# A minibinder for a Butyrivibrio HTH LytTR-type domain-containing protein

Our target is the HTH LytTR-type domain-containing protein from Butyrivibrio.

Target sequence: MDSRIFSKQHGGGVALLRQSEIVYLQVDDKYINIYTDTNKYYVRSSLNECMRKLEKNFVRISRNVVVNFDNAVCVQDGEVIVNNGDKLSVSRRRWKEVKMAYMVYLNEK

Starting binder: SRYAREMIEIIERDAEIRRFLRERGNNATEEEVAEIARRVVELARARGFRLPTARERRAVADALVRRFGLSKQRAAYLVAVMYKILREAQ

Computed backbone of the complex, before any changes:
Amino acid sequence: MDSRIFSKQHGGGVALLRQSEIVYLQVDDKYINIYTDTNKYYVRSSLNECMRKLEKNFVRISRNVVVNFDNAVCVQDGEVIVNNGDKLSVSRRRWKEVKMAYMVYLNEK
Amino acid sequence: SRYAREMIEIIERDAEIRRFLRERGNNATEEEVAEIARRVVELARARGFRLPTARERRAVADALVRRFGLSKQRAAYLVAVMYKILREAQ
């Protein structure tokens, strides 16, 4: 099921994003940046509000970052590496839980 | 995928890249992966490769698994690093 969310682009346009296109979300002050393979979008919201709309393959890895495990390629050494090559730090407190969640995610696929 | 076939051909023409992938591909350090990725990207840019789609990147990763015995995770990781380098060079 490829649910969608509304966001804004640079330049002020509204975009309808498929959740499968989202690689990760990151808090930036009063906004949430939404990264896809090629573009960056944003929404004035909180990460908690975004999480309510997102499918369960989106996992919070730190206070400021939620990653789409469908687009993760590696979880090791306190980091999640995503399919666009970005490296996302996992908070120390969450590391064990995130590692376990990824193993569960891989087994359920 | 035509993109994946052409990319694999570039990789297979380079004896150092082939040897690296066979011998170190599943055990490479972050630095070794970055070095090989830069070399592949240099060859790809010399031949005018455009940025691949996500589907094409998956096809390249699948071909690396088949041709060099990389694990799925290692192949996906290498392709992600290659993509980042290629994208930054555009």
């Amino acid at each position: 099921m490829d649910s969608r969310i509304f966001s804004k682009q640079h330049g002020g346009g509204v975009a309808l994003l498929r959740q499968s296109e989202i690689v990760y979300l990151q808090v930036d002050d009063k906004y949430i940046n939404i990264y896809t393979d090629t573009n960056k979008y944003y929404v004035r919201s909180s990460l908690n509000e975004c999480m309510r709309k997102l499918e369960k393959n989106f996992v919070r890895i730190s206070r400021n970052v939620v990653v789409n495990f469908d687009n993760a390629v590696c979880v090791q050494d306190g980091e999640v590496i995503v399919n666009n090559g970005d490296k996302l730090s996992v908070s120390r407190r969450r590391w064990k839980e995130v590692k376990m969640a990824y193993m569960v995610y891989l087994n359920e696929k | 995928s035509r993109y994946a076939r052409e990319m694999i051909e570039i990789i297979e023409r380079d004896a150092e890249i082939r040897r690296f992938l066979r011998e170190r591909g599943n055990n490479a350090t972050e630095e070794e992966v970055a070095e090989i990725a830069r070399r592949v990207v240099e060859l790809a840019r010399a031949r005018g490769f455009r940025l691949p789609t996500a589907r094409e990147r998956r096809a390249v990763a699948d071909a690396l698994v088949r041709r060099f015995g990389l694990s799925k995770q290692r192949a996906a990781y290498l392709v992600a690093v290659m993509y980042k380098i290629l994208r930054e060079a555009q």

Every structure and every verdict on binding here comes from computation, with no experimental measurement behind it.

1. The starting binder is our first template, the design each mutant must beat. In its helix 5, K84 rests against target G85 and forms a salt bridge with target D86. It is K84A that we evaluate, and the mutant is predicted to bind more loosely than the template. The model can no longer place it reliably on the target. Alanine has neither lysine's reach nor its charge, which probably explains the loss. We keep K84.

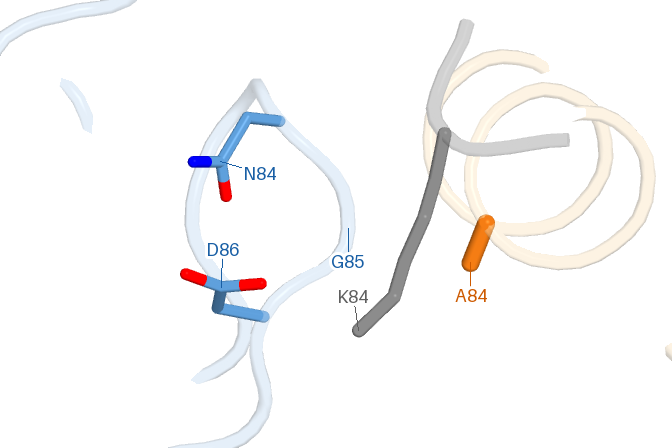
K84A with target N84, G85 and D86, showing the old side chain in gray, the new one in orange and target residues in blue. In every panel, a dashed line is a polar contact in that particular model; a bond that most other predictions lack is treated as absent in the text.

2. R57E reverses a charge in binder helix 4, where the arginine pairs with target D37. Per the model, this swap probably impairs recognition of the target. No dependable binding arrangement emerges, but a glutamate facing an aspartate would be expected to turn attraction into repulsion.

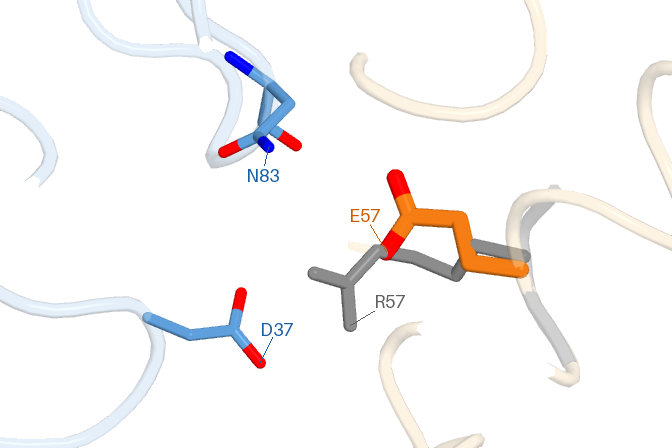
R57E, overlaid on the template's pose, with target D37 and N83.

3. M82A shortens a helix 5 residue that has no lasting contact with the target. This mutant is a stronger predicted binder than the template. Alanine makes no consistent contact either, so the contacts don't explain the gain; an indirect effect on how the binder's helices sit together is one possibility. We carry M82A forward in the new template.

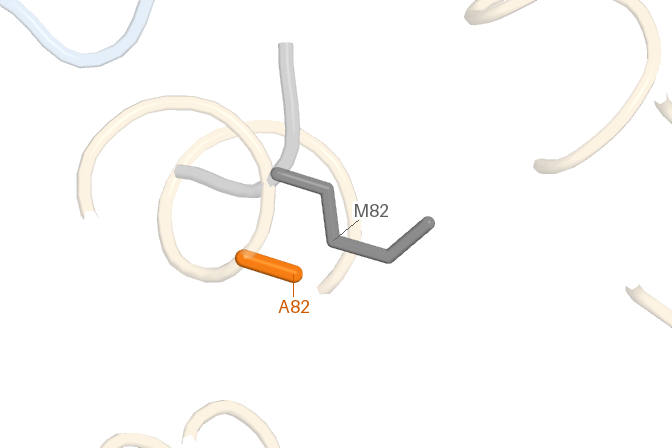
M82A, with no target residue near enough to be drawn.

4. R57K puts another positive residue in place of the arginine that bridges to target D37. Here's the takeaway: predicted binding deteriorates sharply. The model finds no convincing way to dock the mutant. Charge alone seems insufficient, and arginine's longer reach and broad hydrogen-bonding head may both matter.

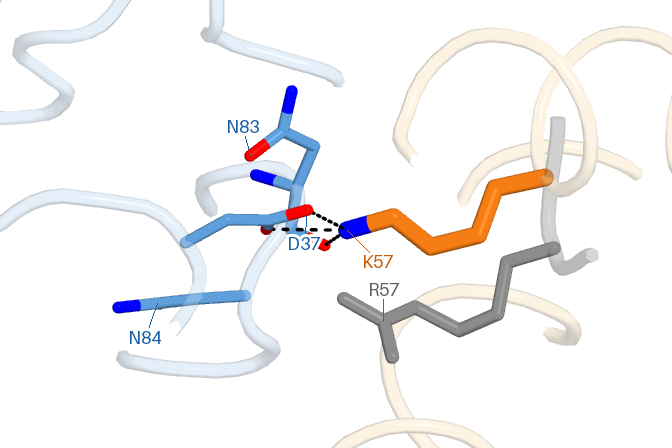
R57K beside target D37, N83 and N84.

5. A54L enlarges a helix 4 alanine that lies against target D37. The computed outcome for engagement of the target is a large improvement. Leucine still touches D37, and binder R58 gains a hydrogen bond to target N71. The larger nonpolar side chain plausibly fills space and settles the helix where R58 can reach its partner. The template now carries A54L+M82A.

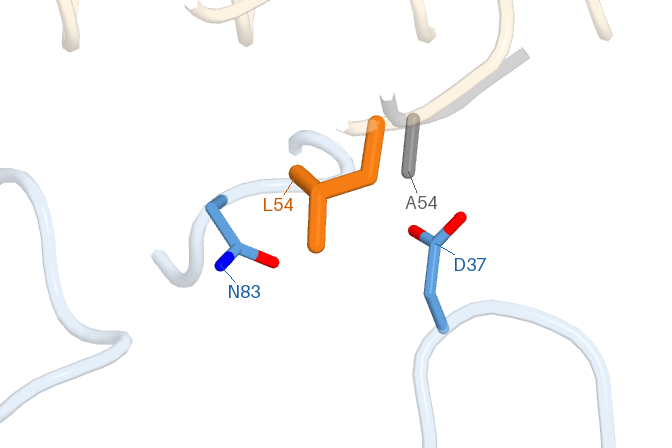
A54L beside target D37 and N83.

6. In helix 5, binder A80 sits against target N83. It is A80V that we test, and the mutant is modelled as a far looser binder than the template. Valine keeps that contact, but binder Y83 leaves target N84, and the hydrogen bonds from binder Q73 to target Y102 and from binder Y77 to target Q76 disappear. The added bulk probably wedges the helix away.

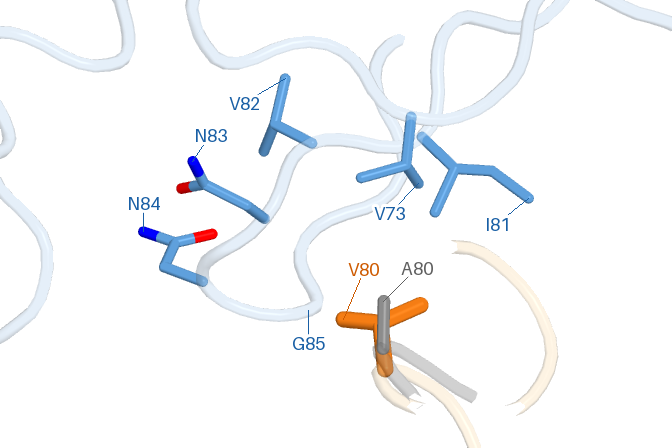
A80V among target V73, I81, V82, N83, N84 and G85.

7. A turn earlier on that helix, A76I replaces an alanine touching target V73. Per the model, the swap probably impairs recognition severely. Isoleucine still meets V73, and binder R87 gains packing against target N84. However, binder R58 and Q73 lose their hydrogen bonds to target N71 and Y102, and binder Y77 comes off target C74. This suggests a space too tight for isoleucine.

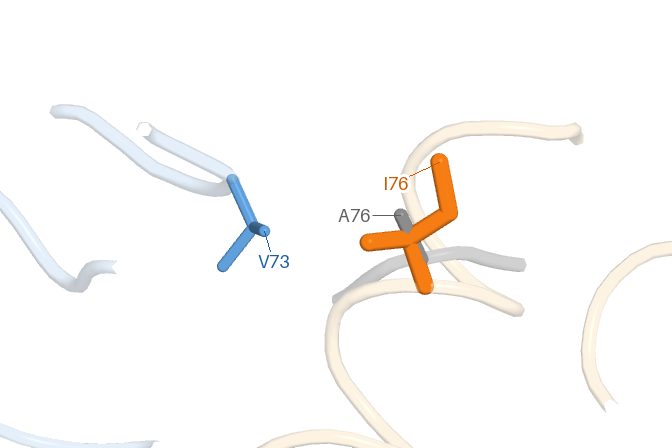
A76I next to target V73.

8. L54K puts a positive charge where leucine leans on target D37. This mutant is a much weaker predicted binder than the template, and its position on the target becomes uncertain. Lysine beside aspartate might promise a salt bridge, but leucine's compact, nonpolar shape appears to be worth more here.

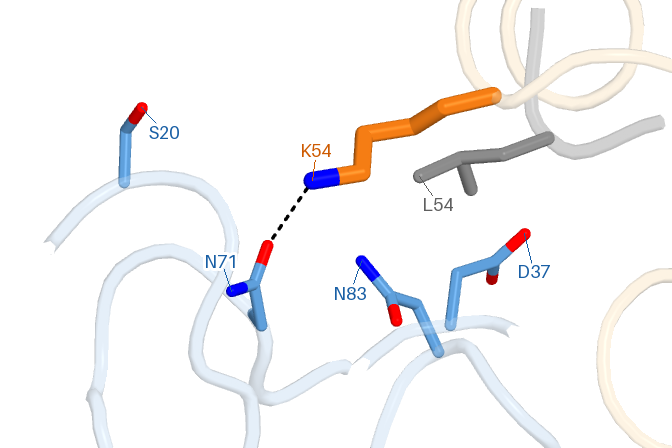
L54K with target S20, D37, N71 and N83.

9. Q73K changes a helix 5 glutamine that touches target V73 and hydrogen-bonds to its backbone and to target Y102. The takeaway here is that computed binding falls steeply. Lysine still bonds to Y102, but leaves V73 for the backbone of target A72. Binder R58 and Y77 also lose their hydrogen bonds to target N71 and Q76. Switching backbone partners may pull the wider interface out of alignment.

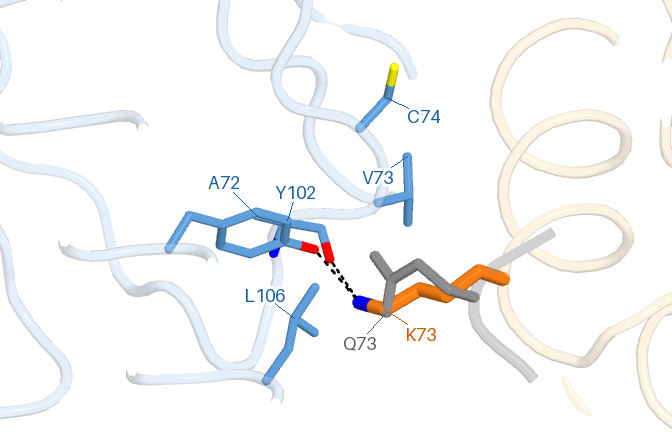
Q73K with target A72, V73, C74, Y102 and L106.

10. T29S trims a binder loop residue that makes no regular contact with the target. The predicted outcome for engagement is essentially no change. Serine likewise has no steady partner on the target, so the missing methyl group probably matters little. The template keeps T29.

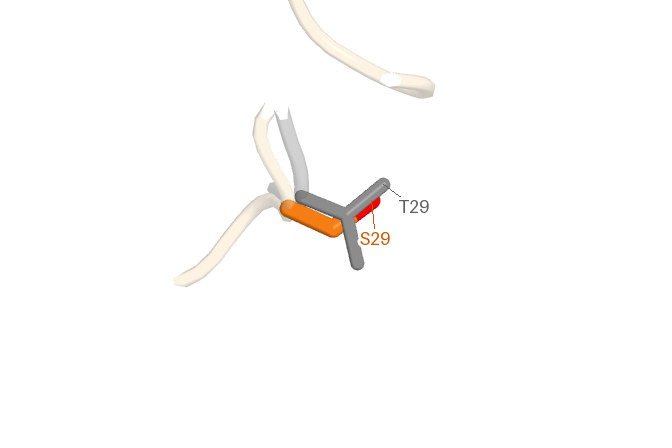
T29S, with no target residue within drawing distance.

11. Back in helix 5, binder Y83 lies against target N84. It is Y83R that we examine, and the mutant is expected to bind far more loosely than the template. The model gives no trustworthy complex to inspect. A flexible, charged side chain is probably a poor substitute for a flat ring against this target loop.

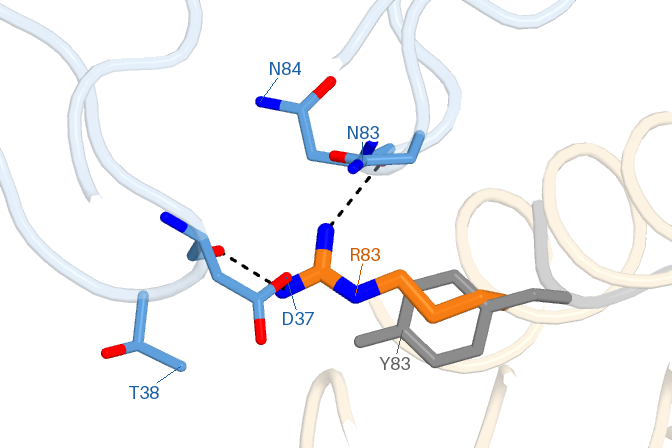
Y83R with target D37, T38, N83 and N84.

12. E30N neutralizes a helix 3 glutamate that forms a salt bridge with target K87 but also sits near the negative target D77. Per the model, this swap probably leaves recognition intact. Asparagine touches and hydrogen-bonds to target Q76, and binder A80 picks up contact with target V73. Meanwhile, binder Y77 loses its bond to target Q76 and its contact with target I81. Gains and losses seem to cancel, and we keep E30.

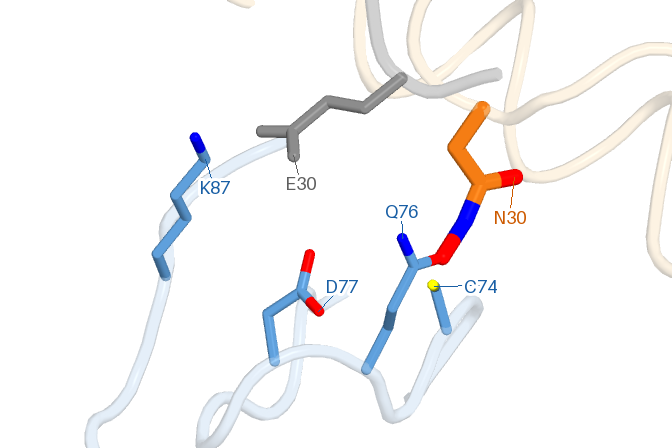
E30N with target C74, Q76, D77 and K87.

13. Y83L offers a nonpolar replacement for the tyrosine resting on target N84. This mutant is computed to be a far weaker binder than the template, and it cannot be docked with any certainty. Since neither arginine nor leucine serves, tyrosine's ring, its hydroxyl or both probably matter.

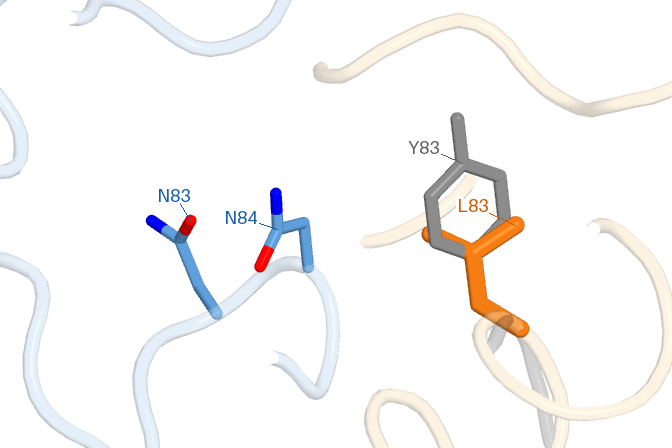
Y83L, overlaid on the template's pose, with target N83 and N84.

14. A76V adds two methyl groups to the alanine facing target V73. Here's the takeaway: modelled binding deteriorates greatly. Valine maintains the contact, but binder R58 loses its hydrogen bond to target N71, just as it does with isoleucine. Even modest branching here appears to shift how the binder sits.

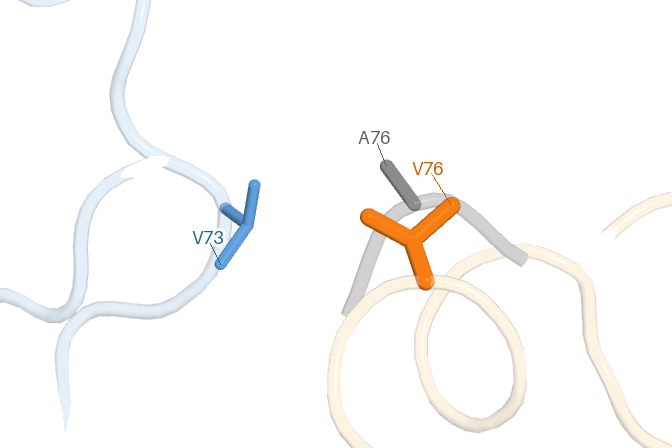
A76V next to target V73.

15. K84E reverses the charge of the lysine that touches target G85 and pairs with target D86. The predicted outcome for engagement is a heavy loss. No reliable bound arrangement is found. The likely cause is a broken salt bridge, compounded by repulsion from D86.

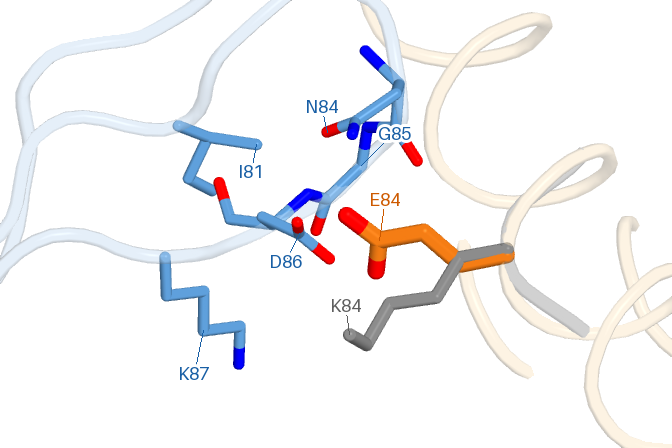
K84E, overlaid on the template's pose, with target I81, N84, G85, D86 and K87.

16. We return to binder L54, which lies against target D37. It is L54Y that we assess, and the mutant is predicted to hold the target much less tightly than the template does. Tyrosine contacts target N83 instead, while binder R58 and Y77 lose their hydrogen bonds to target N71 and Q76. The ring seems too large for the space leucine occupies.

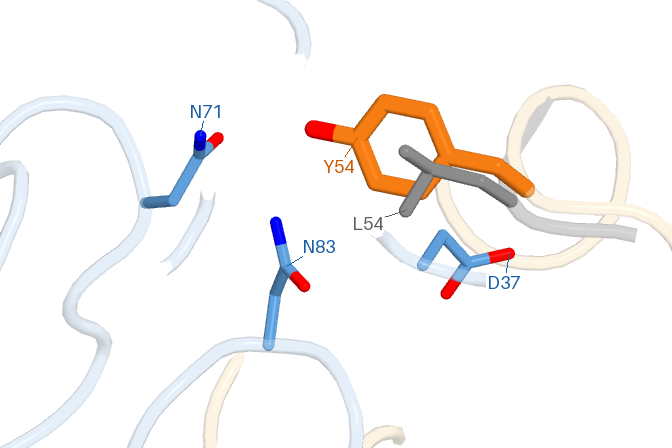
L54Y with target D37, N71 and N83.

17. R87P replaces a helix 5 arginine that hydrogen-bonds to the backbone of target N84 and forms a salt bridge with target D86. Per the model, the swap probably does serious harm to recognition. The mutant's placement is unresolved. Proline can make neither interaction and may also distort the helix, and we cannot separate those effects.

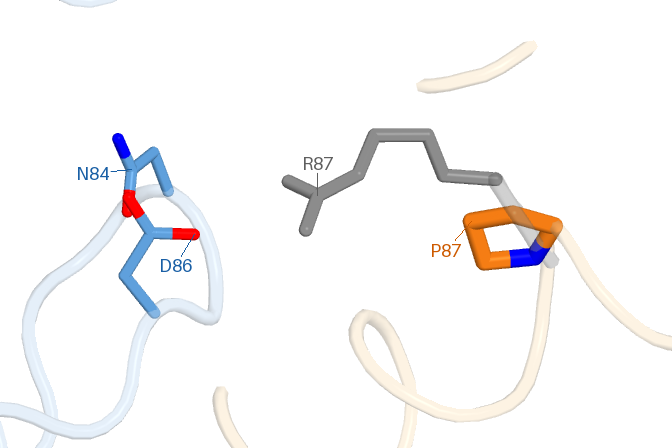
R87P with target N84 and D86.

18. K84Y sets an aromatic ring where lysine meets target G85 and bridges to target D86. This mutant is a far weaker predicted binder than the template, with no well-defined position on the target. Taken with alanine and glutamate, it suggests that the site needs a positive charge on a long side chain, which bulk cannot replace.

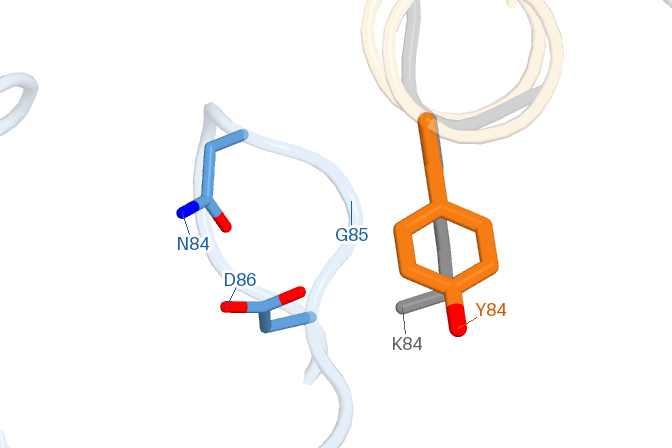
K84Y, overlaid on the template's pose, with target N84, G85 and D86.

The best design overall is A54L+M82A. It is predicted to bind far better than the starting binder, and its interface is modelled with confidence.

Final binder: SRYAREMIEIIERDAEIRRFLRERGNNATEEEVAEIARRVVELARARGFRLPTLRERRAVADALVRRFGLSKQRAAYLVAVAYKILREAQ

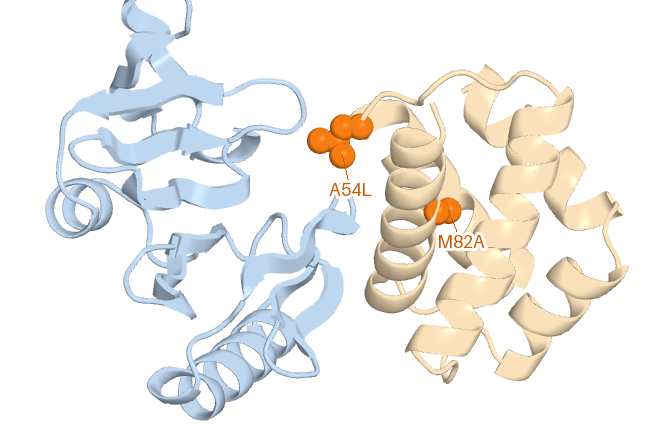
The whole final complex, with the target in pale blue, the binder in pale orange and the side chains of A54L+M82A as orange spheres.

So what does this target want? The predictions favor an interface carried by binder helices 4 and 5, with positive side chains facing the target's loop aspartates. That means K84 and R87 for target D86, and R57 for target D37, where even lysine falls short. They favor medium nonpolar bulk at binder position 54, where leucine beats alanine, lysine and tyrosine and comes with a hydrogen bond from binder R58 to target N71.

Along helix 5, they favor small alanines at 76 and 80, glutamine at 73 for target V73 and Y102, and tyrosine at 83 against target N84. Binder Y77 touches target V73, C74 and I81 and bonds to target Q76, though neither it nor R58 is tested directly. Alanine beats methionine at binder position 82 for reasons the contacts leave open, while positions 29 and 30 tolerate the swaps tried.

The predictions argue against adding branched bulk where helix 5 lies close to the target, removing or reversing the charges that meet target D37 and D86, and putting proline at binder position 87. They also favor swaps that preserve the whole interface, since a new side chain can keep its own contact while hydrogen bonds disappear elsewhere.